The target was a dinitrogenase iron-molybdenum cofactor biosynthesis protein from Bacteroidota, or possibly one domain of it. Its site was a largely helical face, bordered by a loop and a strand. The binder was a nanobody, numbered here sequentially along its chain. Every structure and binding outcome below was computed, not measured.

Target sequence: MKVLIAAKSEGWDAMVSDRFGRAPGFSVYNTETNKLEWHSNTENLKAEHGVGIQAAQIAASHQAELVITGGNFGPKASEVLQKTGAKLVDYAGDITVKAAIEKFVK

Starting nanobody: QVQLVETGGGLVQPGGSLKLSCAASGSTFTFNFMGWYRQAPGKQRELVATMFPNGTFYSEDSVKGRFTISRDNAKNTVYLQMNSLKPEDTAVYYCNAYQDTYGGRYYWGQGTQVTVSS

In the starting model, the nanobody's Phe33, Thr50 and Phe52 gathered around target Gln57, Tyr98 lay against target Ile58 and Ser61, and Glu60 formed a salt bridge with target Lys76. Each variant was built on and compared with the best design so far, the incumbent.

Phe33 to Leu with Tyr98 to Thr was predicted to weaken binding greatly. The two rings had covered target Gln57, Ile58 and Ser61, and with smaller side chains no reliable pose emerged. Lost packing was a plausible cause, though either mutation could have been responsible.

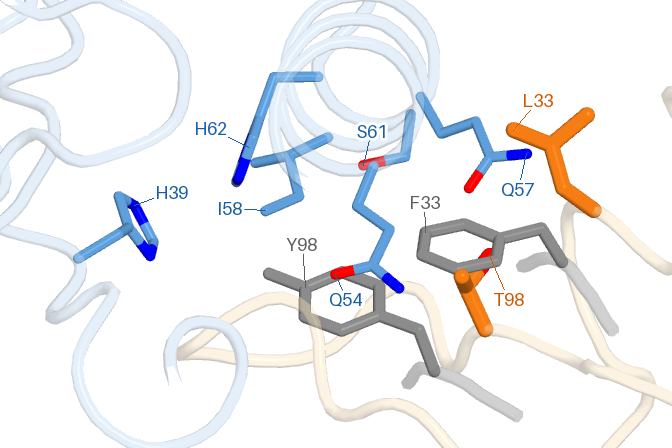
Phe33 to Leu and Tyr98 to Thr near target Gln57, Ile58 and Ser61, with old side chains gray, new ones orange and target residues blue. Each close-up shows one of several predicted models, with close polar atoms joined by dashes; the discussion ignores those that don't recur across predictions.

The model indicated that Thr50 to Lys, Pro53 to Ala, Gly103 to Pro and Tyr106 to Leu together left a far weaker interface. Thr50 had hydrogen-bonded to target Gln57, Pro53 had touched target Ser61, and Tyr106 had covered target Asn44, Gln54 and Ile58. The variant could not be placed confidently, so blame could not be assigned.

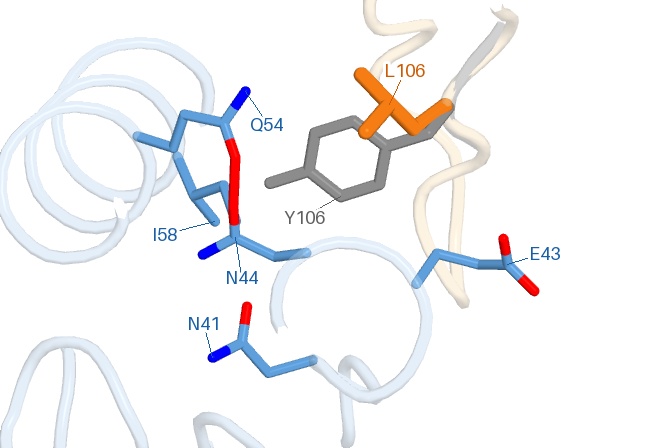
Tyr106 to Leu, overlaid on the earlier pose, near target Asn44, Gln54 and Ile58.

Against the incumbent, Thr56 to Ile with Phe57 to Tyr was predicted to be stronger. In CDR2, Thr56 had made no lasting contact, whereas the larger, nonpolar Ile56 reached target Thr84. Neither ring at position 57 engaged the target, and Tyr106 left target Asn44. Both mutations were kept.

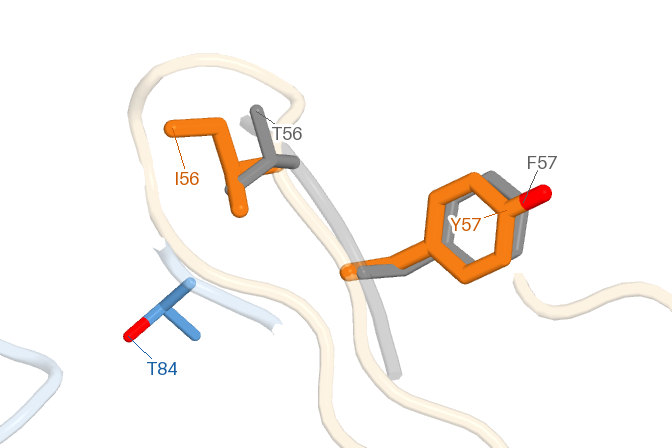
Thr56 to Ile and Phe57 to Tyr near target Thr84, with the old binder overlaid on the new pose.

Asn32 to Asp, Asp100 to Val, Gly104 to Ser and Tyr106 to Leu strengthened predicted binding. Asp32 hydrogen-bonded to target Ser61, which Asn32 had only grazed. Ser104 took over from Asp100 in hydrogen-bonding to target His39, while Val100 settled against target Ser61. Leu106 gave up the tyrosine's bond to target Gln57 but lay against target Asn44 and Gln54. The pose shifted, and framework Tyr37 moved its hydrogen bond from target Gln57 to Gln54. All four were carried forward, with credit to none alone.

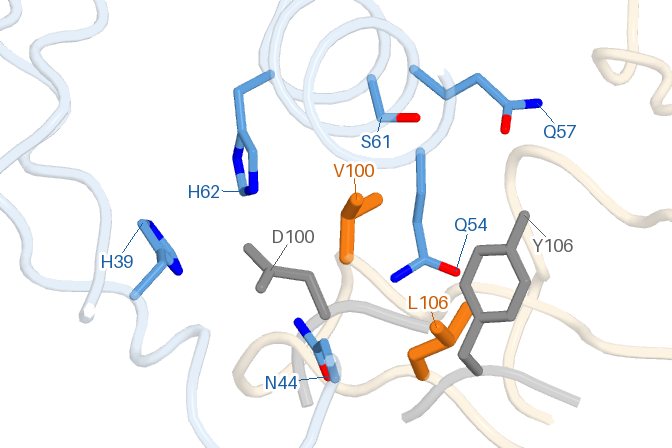
Tyr106 to Leu and Asp100 to Val near target His39, Asn44, Gln54 and Ser61.

In the model, Thr50 to Asp with Tyr98 to Ser severely weakened the interface. Thr50 had bonded to target Gln57, and Tyr98 had spanned target Ile58, Ser61 and His62. No dependable pose remained, perhaps because serine was too short or a charge was unwelcome at position 50.

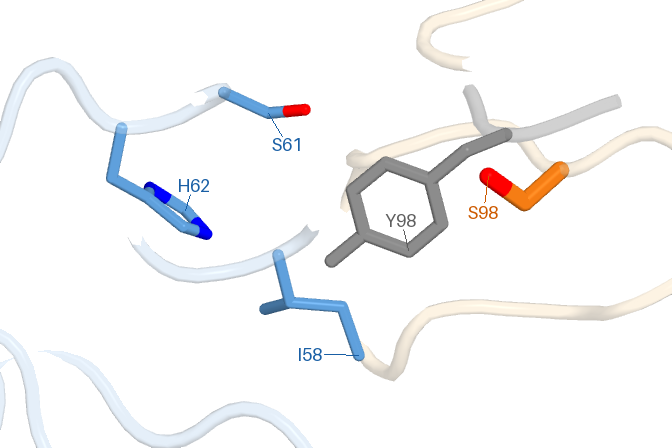
Tyr98 to Ser near target Ile58, Ser61 and His62.

Ser104 to Ala with Leu106 to Ile was computed to be far weaker than the incumbent. Lacking a hydroxyl, Ala104 lost the hydrogen bond to target His39, and Val100 left target Ser61. Ile106 added a backbone bond to target Asn44 and packing on target Ile58, but these evidently did not compensate.

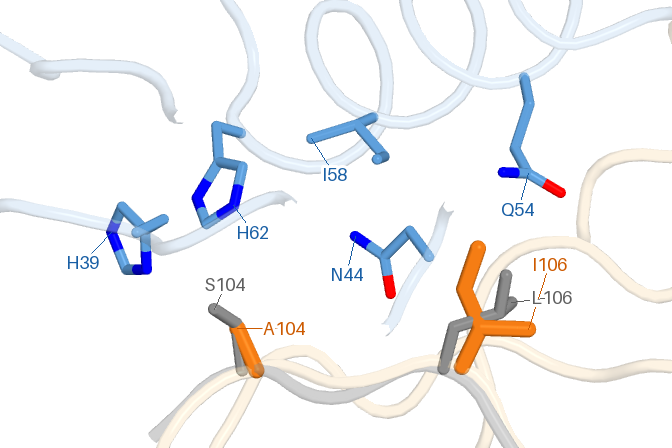
Leu106 to Ile and Ser104 to Ala near target His39, Asn44, Gln54 and Ile58.

Asp32 to Tyr with Arg105 to Lys was predicted to weaken binding sharply. Asp32, in CDR1, had bonded to target Ser61, while Arg105 had no steady partner on the target. The variant found no convincing pose, and position 32 was the likelier cause.

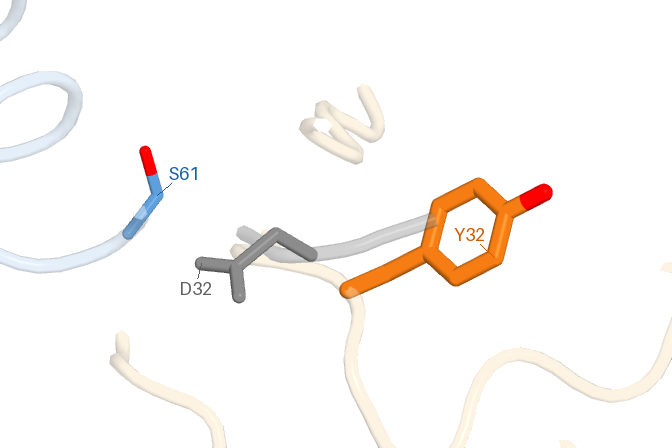
Asp32 to Tyr near target Ser61, in the variant also carrying Arg105 to Lys.

The model indicated that Asp32 to Tyr alone greatly weakened the interface. The pose was again uncertain, so this mutation sufficed to explain the preceding result. A bulky ring probably could not fit where the short carboxylate had met the hydroxyl of target Ser61.

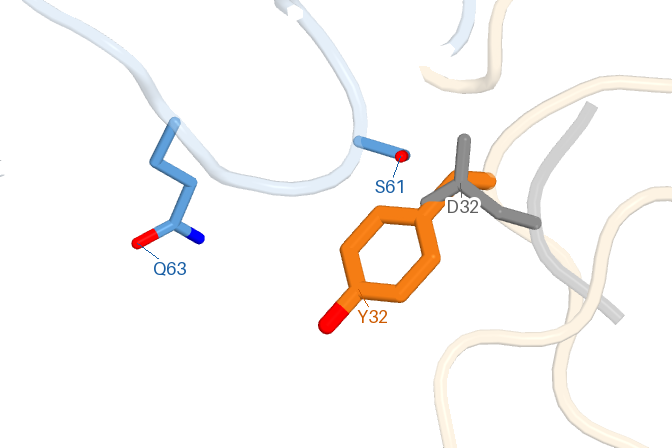
Asp32 to Tyr near target Ser61 and Gln63.

Relative to the incumbent, Tyr58 to His with Val100 to Gln was predicted to be much weaker. Tyr58 had covered target Ile53 and Val80, but the smaller, more polar histidine only brushed Val80. Gln100 bonded to the backbone of target Ser61 and touched target His62, while Tyr37 lost its bond to target Gln54. New polar contacts seemed a poor exchange for hydrophobic packing.

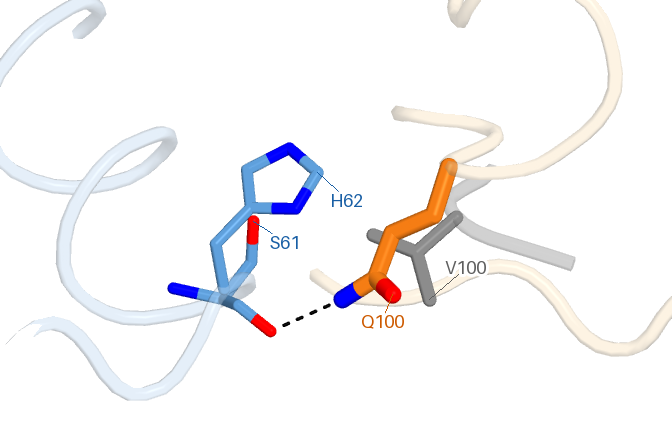
Val100 to Gln near target Ser61 and His62.

Tyr98 to His with Ser104 to Gly greatly reduced predicted binding. These CDR3 residues had hydrogen-bonded to target His62 and His39, respectively. With no trustworthy pose for the variant, their contributions could not be separated.

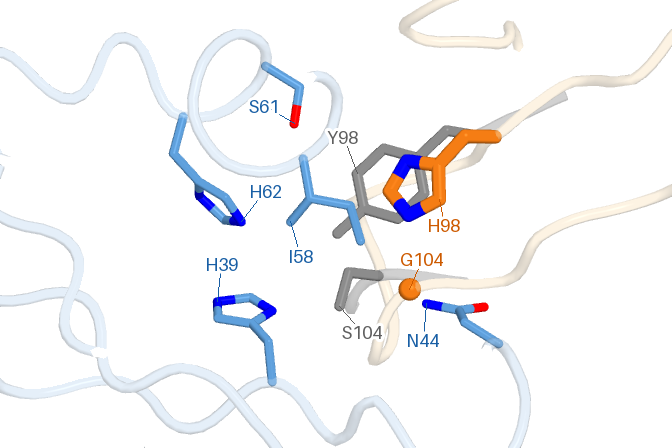
Tyr98 to His and Ser104 to Gly near target His39, Ile58, Ser61 and His62.

According to the model, Phe52 to Ser with Tyr102 to Gly strengthened the interface. Phe52 had rested on target Gln57 and Ala60. Now Ser52 and Ile56 both made backbone hydrogen bonds to target Gln57, and Ile56 packed against target Lys83 and Thr84. Removing the ring may have let CDR2 settle closer. Position 102 made no steady contact in either form, and both mutations were retained.

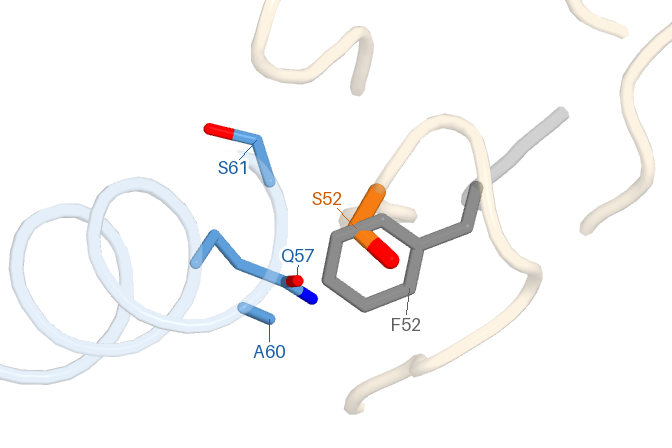
Phe52 to Ser near target Gln57, Ala60 and Ser61.

Thr50 to Ala with Asn54 to Thr was predicted to be weaker than the incumbent. Ala50 scarcely reached target Gln57, which Thr50 had both packed against and bonded to, and Ile56 lost its bond there too. Thr54 dropped the asparagine's hydrogen bond to the backbone of target Ala60. The polar network around CDR2 had apparently loosened.

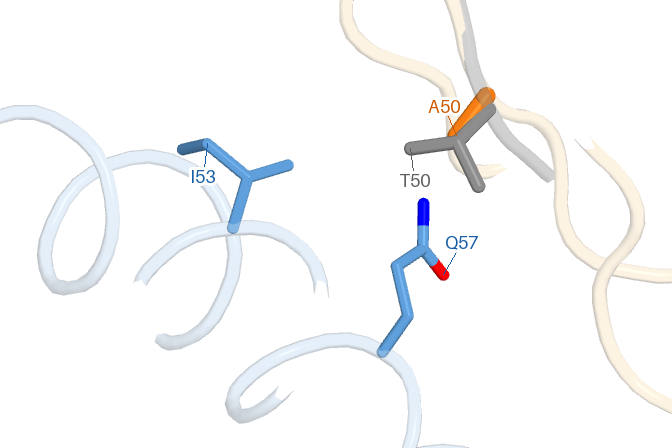
Thr50 to Ala near target Ile53 and Gln57.

Pro53 to Gly, Ile56 to Leu, Tyr58 to Asp and Val100 to Tyr were together expected to weaken binding greatly. Gly53 left target Ser61, and Leu56 kept only target Lys83 among isoleucine's partners. Asp58 lost target Glu79 and Val80, a partly acidic, partly nonpolar patch ill suited to a carboxylate. Tyr100 touched target His62 where valine had touched His39.

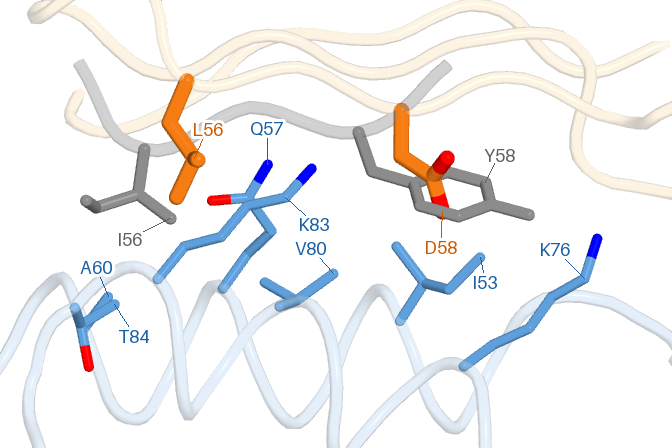
Tyr58 to Asp and Ile56 to Leu near target Ile53, Gln57, Val80, Lys83 and Thr84.

The model indicated that Tyr57 to Trp with Tyr98 to Ala left the interface about as strong as before. Trp57 preserved a backbone bond to target Lys83, which needed no particular side chain. Ala98 lost the tyrosine's contacts, by then with target Ser40, Glu43, Asn44 and Ile58, but Val100 moved onto Ile58 and Ser104 onto Ser40. Neighbors apparently could cover for the missing ring. The incumbent stayed.

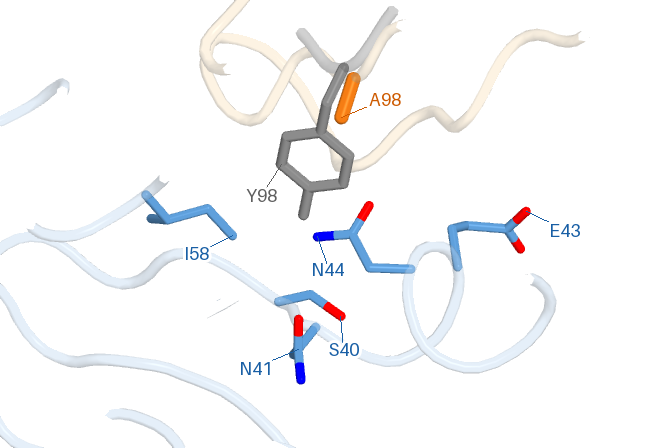
Tyr98 to Ala near target Ser40, Glu43, Asn44 and Ile58.

Compared with the incumbent, Pro53 to Lys was predicted to be stronger. Proline had touched target Ser61, whereas lysine had no steady partner, so contacts did not explain the gain. Greater freedom in the CDR2 backbone was one possibility. Lys53 was kept.

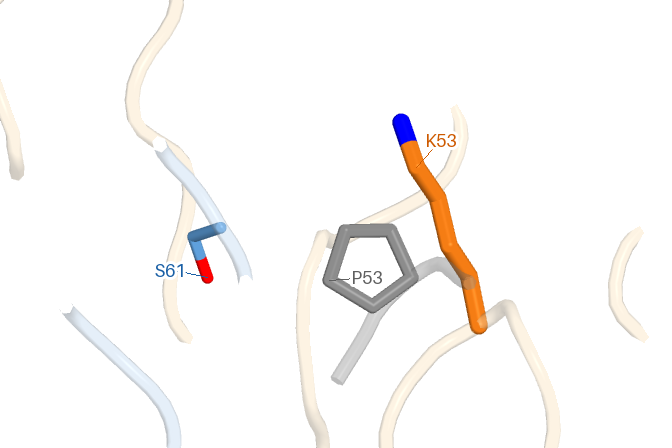
Pro53 to Lys near target Ser61.

Phe33 to Leu with Ser104 to Gly was predicted to weaken binding substantially. Phe33 had spanned target Gln54, Gln57 and Ile58, but leucine reached only Gln57. Gly104 lost the bond to target His39, while Asp32 and Tyr37 slipped from target Ser61 and His49, respectively. Both shortened side chains may have contributed.

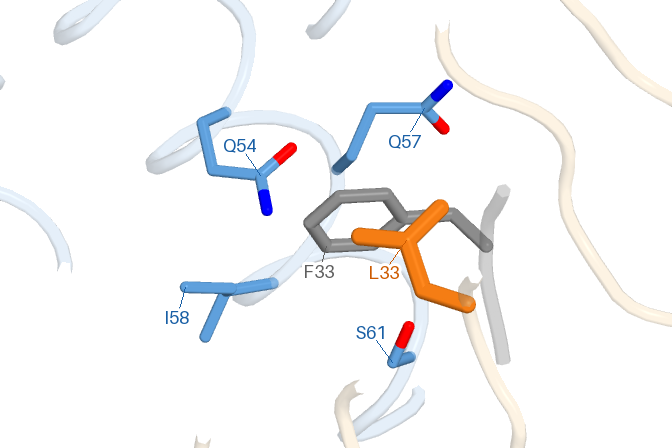
Phe33 to Leu near target Gln54, Gln57 and Ile58.

In the model, Asn54 to Thr with Thr101 to Leu strengthened the interface. Neither position held a steady contact before or after, so the effect was presumably indirect. Framework Gln44 and Arg45 engaged target Glu48, and Thr50 bonded to target Gln57, although Tyr37 lost contacts with target His49 and Gln54. Both mutations were kept. Thr54 being tolerated here suggested that Ala50 had caused the earlier setback.

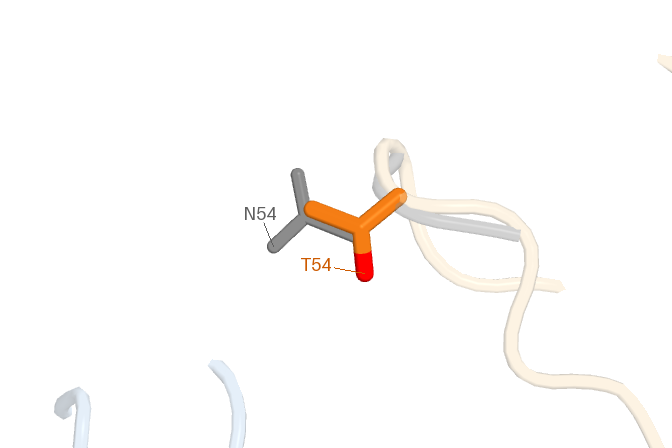
Asn54 to Thr, with no target residue close enough to draw.

Against the incumbent, Phe33 to Ala, Tyr58 to Phe, Val100 to Ile and Leu106 to Ile were predicted to be far weaker. Phe58 and Ile100 kept their predecessors' partners, and Ile106 added target Glu43. Ala33, however, lost the ring's packing on target Gln54, Gln57 and Ile58, while the bonds from Tyr37 to Gln54 and Thr50 to Gln57 disappeared. Position 33 was the likeliest cause, though it was not isolated.

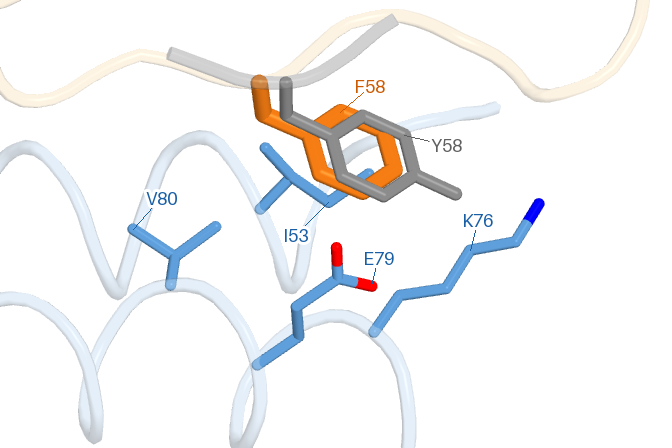
Tyr58 to Phe near target Ile53, Lys76, Glu79 and Val80.

The best design overall was the variant that added Thr54 and Leu101 to the earlier retained mutations. It had a confidently modeled interface and was predicted to bind far better than the starting nanobody.

Final nanobody: QVQLVETGGGLVQPGGSLKLSCAASGSTFTFDFMGWYRQAPGKQRELVATMSKTGIYYSEDSVKGRFTISRDNAKNTVYLQMNSLKPEDTAVYYCNAYQVLGGSRLYWGQGTQVTVSS

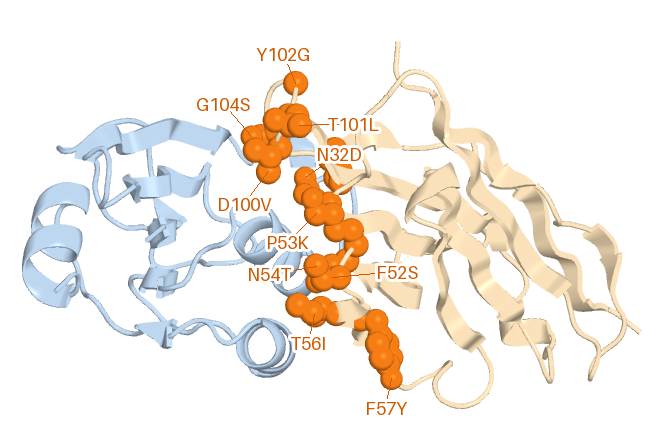
The final complex, with the target pale blue, the binder pale orange and side chains differing from the start as orange spheres.

For this target, the predictions favored a broad ring at binder position 33 over target Gln54, Gln57 and Ile58, with Thr50 hydrogen-bonding to Gln57. They favored branched, nonpolar Ile56 against target Lys83 and Thr84, a small residue at 52, and aromatic Tyr58 across target Ile53, Lys76, Glu79 and Val80. At the edges, they favored short, polar Asp32 beside target Ser61, the Ser104 hydroxyl at target His39, and compact, nonpolar Val100 and Leu106. Tyr98 served target Ile58, Ser61 and His62, but proved replaceable in one setting. The framework supplied the Glu60 salt bridge to target Lys76, the Tyr37 bond to target Gln54, and contacts along the target loop from Lys46 to Gly50.

The clearest thing to avoid was tyrosine at binder position 32. Variants that shrank Phe33, replaced Thr50, removed the Ser104 hydroxyl or put histidine or aspartate at 58 also had weaker predicted binding, although each carried other mutations as well.